A binder for this site on a Pseudomonas 3'-5' exonuclease faces a mixed chemical problem: it must cover greasy side chains on a helix and a sheet, satisfy the backbone of an exposed strand, and accommodate the charges around them. All structures and outcomes here are computed, and none has been checked by experiment.

The target sequence is: MNIEAKLLHLQAIQNLLAPYRYLYCVDLEATCDEVGESESPRQLAVVPAQMETIEIGLVVIDLETLEIVDEFQRFVRPQINPILTDFCKKLTSVQQTDVDSAGTYVEVGEELGAFLAQYPNAAWASWGNYDARQLKQDAGF

The starting minibinder, 87 residues long, is: EEEEEEGELYIFLPGDMYLLIRVRIRREGDRRKRRLSVELFDDDDDEFDDEFEYDDDDEVNPIIRFLIRIIDIIDERFGHRFFWFFR

This is the structural model for those sequences.
Amino acid sequence: MNIEAKLLHLQAIQNLLAPYRYLYCVDLEATCDEVGESESPRQLAVVPAQMETIEIGLVVIDLETLEIVDEFQRFVRPQINPILTDFCKKLTSVQQTDVDSAGTYVEVGEELGAFLAQYPNAAWASWGNYDARQLKQDAGF
Amino acid sequence: EEEEEEGELYIFLPGDMYLLIRVRIRREGDRRKRRLSVELFDDDDDEFDDEFEYDDDDEVNPIIRFLIRIIDIIDERFGHRFFWFFR
């Protein structure tokens, strides 16, 4: 790859991001059980298809100032597997009492929508290909 | 043995496009070298994948500096949580 092509790619990135004032940076925690590479036991309490969000962390970055300007954090009550596995609690540090007193995913999503209305013209971001895409879809964005 | 830190971020764009931005930091004595990888995907096809290397003293392209700053902000806020899903 020559340097001229790399500079054109940087310009394309700038153009793709130019419409956005804000960046929503998402980090989710979900119900889980230990999934070993060599093991696929029928006795998992939570299979991957049944994973449910139990914590939403989101920061809003102002792309003009490059500062965090707000933050949304909520626990979410899982409905398919409402009792957290020991593995999940250890991995996420989320406690059973945190989720038992929380709103459902739909209820928390409505709160998130109201929160994000303050920060229009935003792109979504996350540490994995899953987190922001899933939350954006679920919240109707 | 060299220490290596990595942060990565997906930024989701219209039309099933996304940017994948990775920053690696290597310590070589008193110096820090950073490598930025930026990939653009369109419908899961890799449109481009570029790497840029610099140290703290280098004049960096403003777009690169912008991307690194975003990663640094997120890493400072969430750094202890983001690597465990991808090992």

The binder's first strand pairs with target W124 and S126. Its other strands cover the target helix from K6 to L17, while its own helix reaches target L10, C25, I61 and L66. Each mutant carries replacements in the binder and is compared with the incumbent, the best design so far.

Is E6I/Y10K predicted to strengthen the binder's hold? Yes, and it becomes the incumbent. In the first strand, lysine gives up tyrosine's contacts with target W127, G128 and N129 but keeps the backbone bond to S126. Binder I6 only grazes target W127, while binder E8 gains a backbone bond to target G128. Longer strand pairing may explain the gain, though neither replacement is isolated.

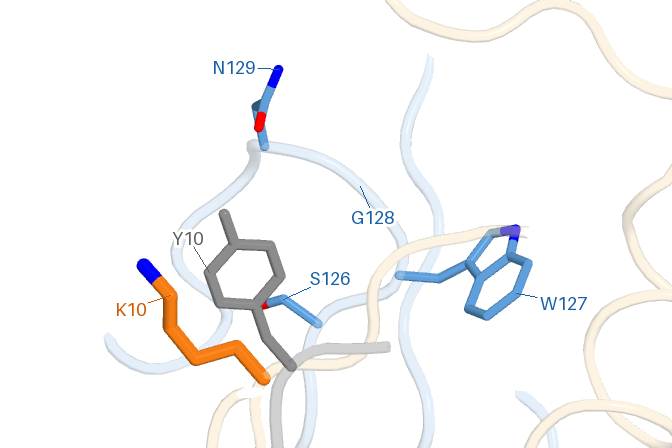
Y10K is shown with the old side chain gray, the new one orange, and target S126, W127, G128 and N129 blue. These views use one predicted model apiece and draw its polar contacts as dashes; the text counts only contacts that most of the models share.

Up, down or flat: how does F12W/V38A/R69K/F85L affect modelled binding? Far down. Tryptophan preserves strand pairing but leaves target A125 and A132. Alanine in the third strand hardly reaches target I13, and binder F48 loses target H9 and I13. Poorer coverage of the target helix is a plausible cause.

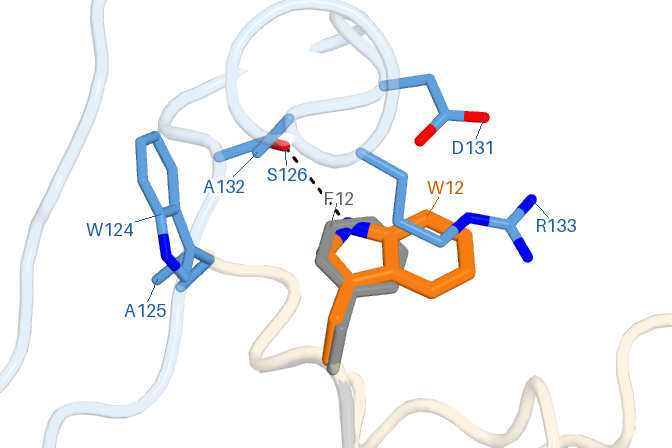
F12W is shown with target W124, S126, D131 and R133.

Do the predictions make I6L/F48N worth synthesizing for tighter binding? No, it probably binds worse. Binder L6 skims target W127 much as isoleucine does, but asparagine in the fourth strand loses the ring's contacts with target H9 and I13. A small polar amide seems a poor cover for this helix face.

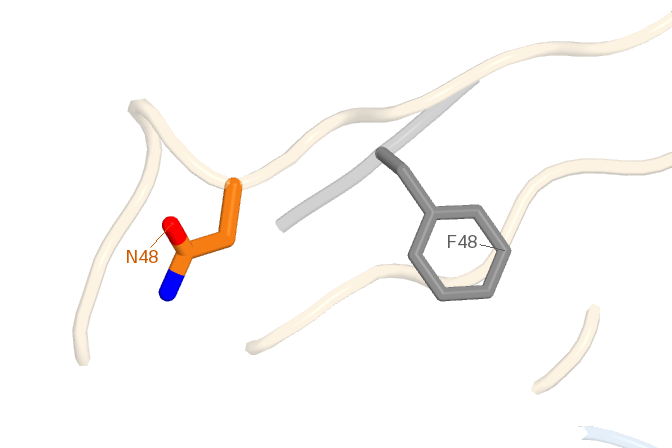
F48N is shown with the earlier binder superimposed on the new pose and no target residue near enough to draw.

Where is E47M/F66K predicted to land relative to the incumbent? On par, so it is not kept. Binder position 47 makes no lasting contact either way. Lysine in the binder helix loses target L63 but retains L66, perhaps through the hydrocarbon part of its side chain.

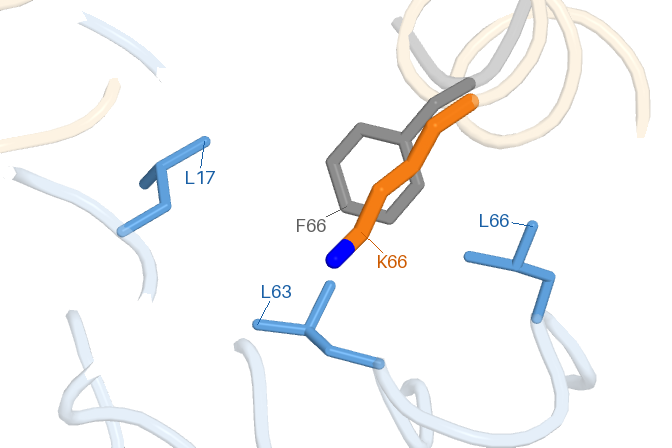
F66K is shown with target L17, L63 and L66.

Does F82W/F85W tighten the modelled grip? No, it weakens it. Both binder loop residues leave target L91, with W82 meeting target E55 and G57 and W85 meeting target Q73. Binder F48 also loses target H9 and I13, suggesting that the larger rings find their partners at the expense of the fit elsewhere.

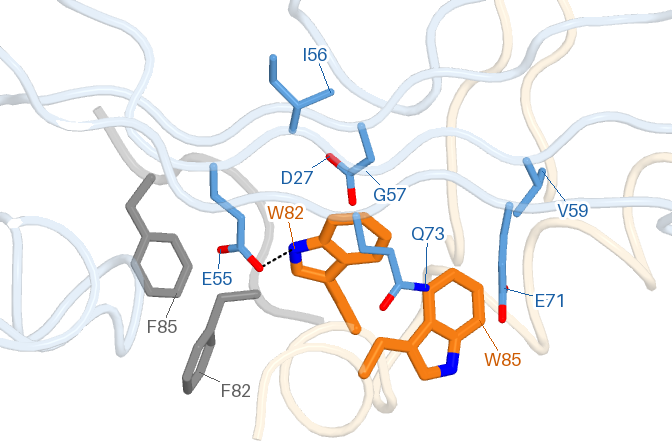
F82W/F85W is shown near target E55, G57 and Q73, with the earlier binder superimposed on the new pose.

Does K10T/F12G/N61Y/F85L send predicted binding up or down, or leave it flat? Flat, and the incumbent stays. Glycine sheds the ring's contacts, including target A132 and R133, yet binder positions 10 and 12 keep their backbone bonds. Binder loop residue 61 trades target L10 for L7. Pairing appears to matter more than side-chain identity at those two strand positions.

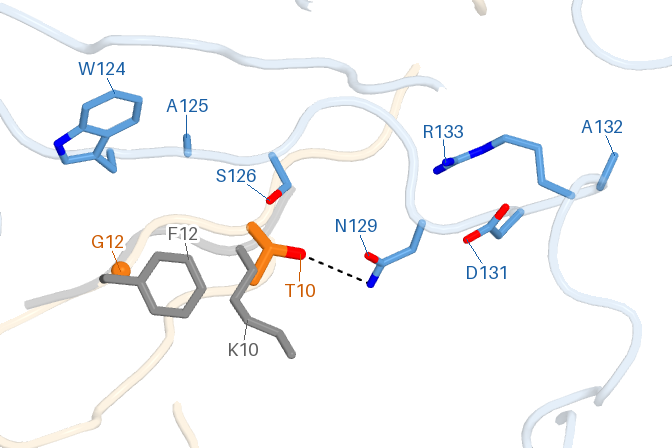
K10T/F12G is shown with target W124, S126, A132 and R133.

Is L13F/D50E/I74V/F86L worth making for higher affinity? Probably not, as predicted binding looks unchanged. In the first strand, F13 reaches beyond target L16 to L17 and Y20, and in the fourth, E50 adds a salt bridge to target K6. The shorter V74 in the binder helix loses target I61. Gains and losses may cancel, and nothing is carried forward.

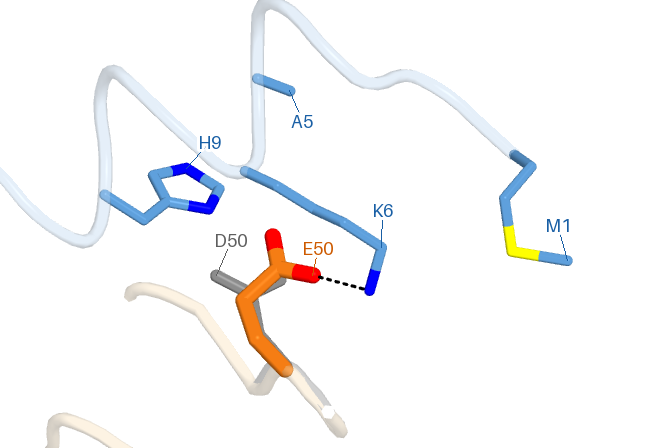
D50E is shown with target M1, A5, K6 and H9.

Where does L13F/N61H/D75H/F85K rank against the incumbent in the predictions? Above it, and all four replacements are kept. Binder F13 again spans target L16, L17 and Y20, a hydrophobic patch suited to a ring. Binder H61 keeps target L10, H75 eases off target W127, and K85 leaves target L91. Binder F82 now lies against the target sheet. F13 may help, but its previous appearance brings no net gain, so it cannot take sole credit.

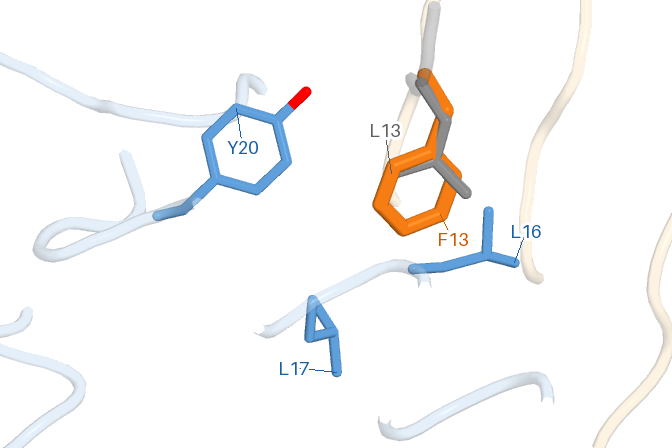
L13F is shown with target L16, L17 and Y20.

Is L9S/I64W/I71L/F83R expected to hold the target more firmly? No, predicted binding gets much weaker. Binder L9, in the first strand, nestles against target C25, A125 and W127. Serine swaps that for a hydrogen bond to the backbone of target S126, while L71 in the binder helix scarcely reaches target W127. Lost hydrophobic burial is a likely contributor.

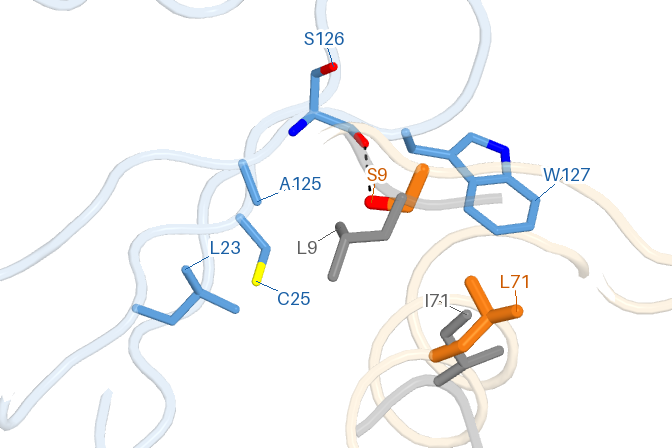
L9S/I71L is shown with target C25, A125, S126 and W127.

Up, down or flat: what does E8L/I74L do to computed binding? Flat, so neither is adopted. Binder L8 forms a backbone bond to target G128, and L74 adds target V59 to its hydrophobic partners, but binder L9 loses target C25. Leucine appears an acceptable stand-in for isoleucine at this helix position.

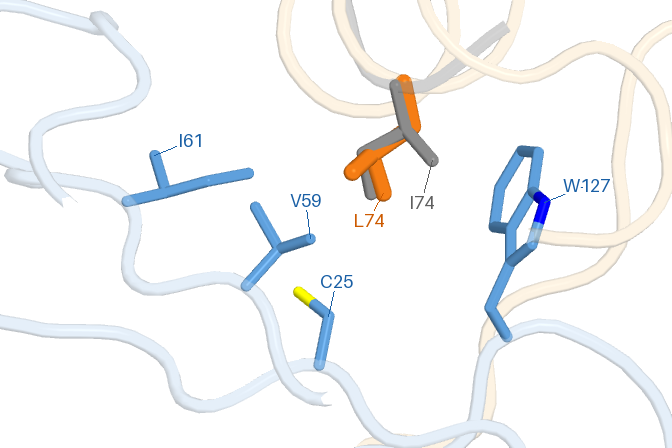
I74L is shown with target C25, V59, I61 and W127.

Would L36V/I63V merit synthesis in search of tighter binding? Probably not, since the prediction hardly moves. Position 36 in the binder's third strand stays off the interface. In the binder helix, V63 keeps target L10 and Q14 and adds I13, so a smaller branched side chain seems sufficient.

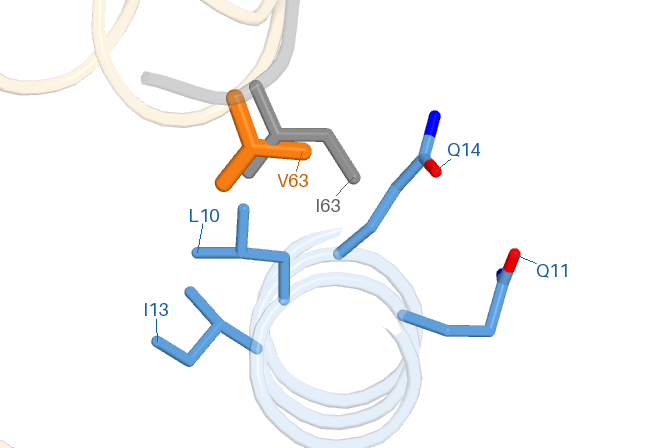
I63V is shown with target L10, Q11, I13 and Q14.

Where does the modelling place I6T/F82M relative to the incumbent? Below it. The binder's F82 ring rests among target C25, V26, G57, V59 and W127, and its backbone bonds to target D27. Methionine holds none of these, while threonine loses only a glancing touch on target W127. The flexible methionine probably fails to seat the loop, though its effect is not isolated.

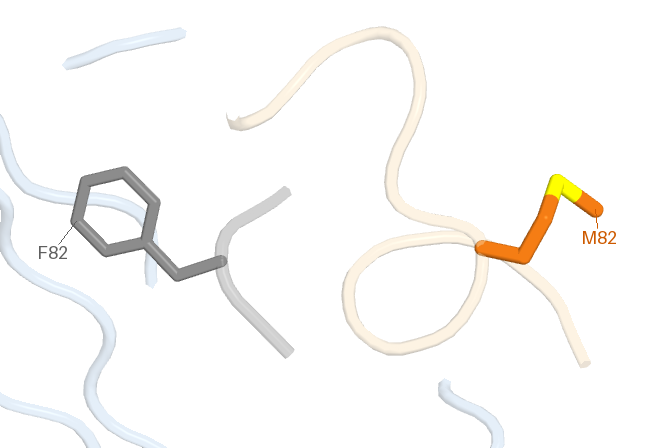
F82M is shown with the earlier binder superimposed on the new pose and no target residue within drawing range.

Does I63W/F83R strengthen the predicted hold? No, it gets weaker. Tryptophan extends the binder helix's contacts to target I13 and L17, but binder F66 loses target L63 and binder L67 loses target I13. Arginine in the loop finds no stable partner. The bulky ring may gain its contacts by displacing its neighbours.

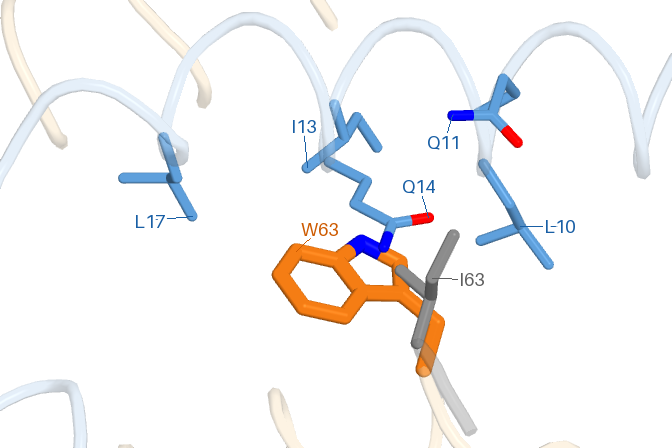
I63W is shown with target L10, I13, Q14 and L17.

Is predicted binding up, down or flat with F12Y/F52Y/I63V/F82L? Flat, leaving the incumbent in place. Binder Y12 preserves strand pairing, Y52 keeps target K6 and L10, and V63 behaves as before. Binder L82 retains most of the ring's partners and the backbone bond to target D27, suggesting that a branched aliphatic side chain can also seat this loop.

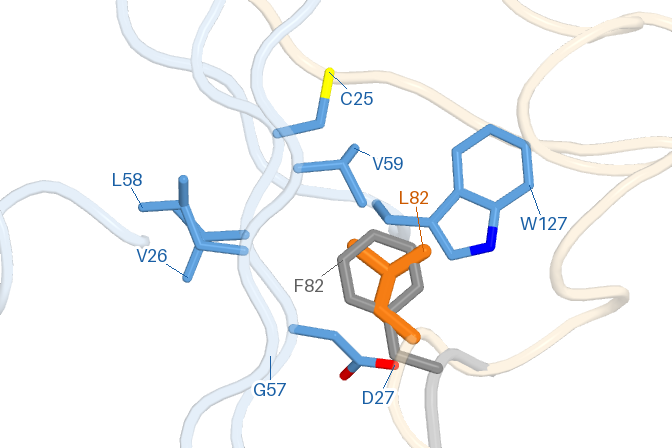
F82L is shown with target C25, V26, D27, G57 and W127.

Is L9R/I11V/F66I/R77H worth synthesizing for a tighter complex? No, it is predicted to bind worse. Binder R9 gains a salt bridge to target D27 but leaves C25 and A125, and the shorter V11 loses target L17 and only brushes L23. In the binder helix, I66 loses target L63 and H77 lacks the salt bridge to target E71. The new charge pair apparently cannot repay these losses.

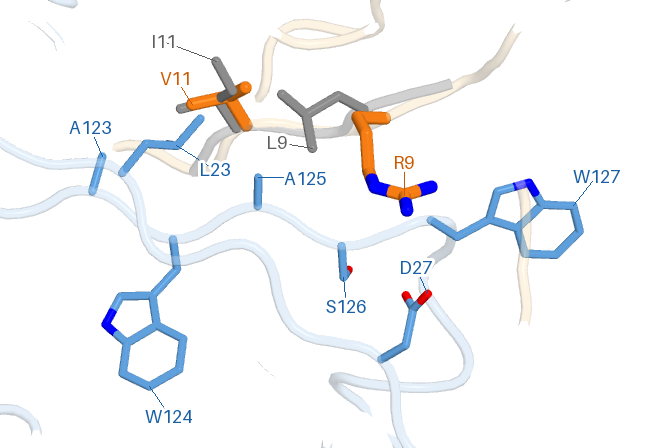
L9R/I11V is shown with target L23, D27, A125 and W127.

Where does L9E/E51R/I63F/R77Y stand against the incumbent in computed binding? Far below it. Binder E9 keeps only target W127, and R51 loses the backbone bond to target K6. Binder F63 spreads along the target helix as tryptophan does, and Y77 trades the salt bridge with target E71 for a hydrogen bond. Placing an acid in leucine's hydrophobic seat may be costly, but any of the four could contribute.

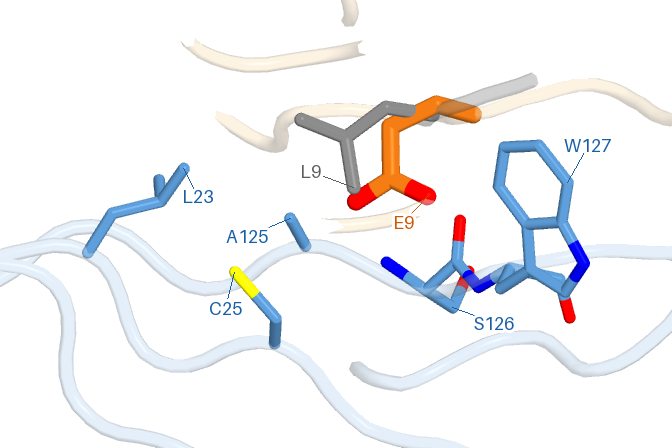
L9E is shown with target L23, C25, A125 and W127.

The best design overall in the predictions carries E6I/Y10K/L13F/N61H/D75H/F85K: EEEEEIGELKIFFPGDMYLLIRVRIRREGDRRKRRLSVELFDDDDDEFDDEFEYDDDDEVHPIIRFLIRIIDIIHERFGHRFFWKFR

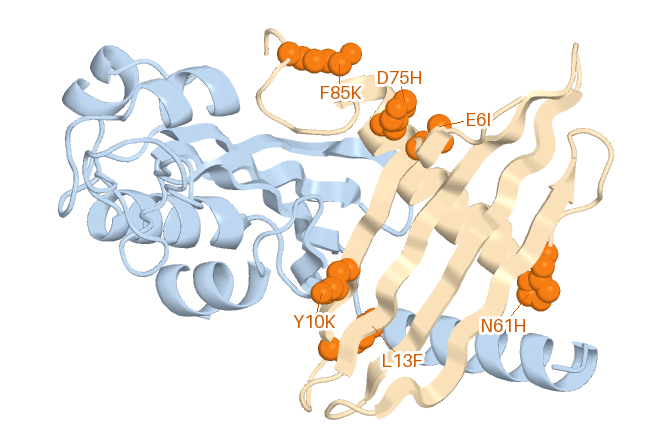
The whole final complex is shown with the target pale blue, the binder pale orange, and side chains that differ from the start as orange spheres.

The predictions favor a binder whose first strand pairs with target W124 and S126 and offers hydrophobic side chains at positions 9, 11 and 13, here leucine, isoleucine and phenylalanine. Binder positions 10 and 12 appear to work mainly through their backbones. The target helix seems best covered by binder V38 and F48, with a compact isoleucine or valine at 63. Against the target sheet, the favored designs have an aliphatic residue at binder position 74, phenylalanine or leucine at 82, and arginine at 77 to meet target E71.

Because the replacements come in groups, each preference is an inference. With that caution, the predictions argue against polar or charged residues at binder position 9, trimming 11, 38 or 48, large rings at 63, and methionine or tryptophan at 82.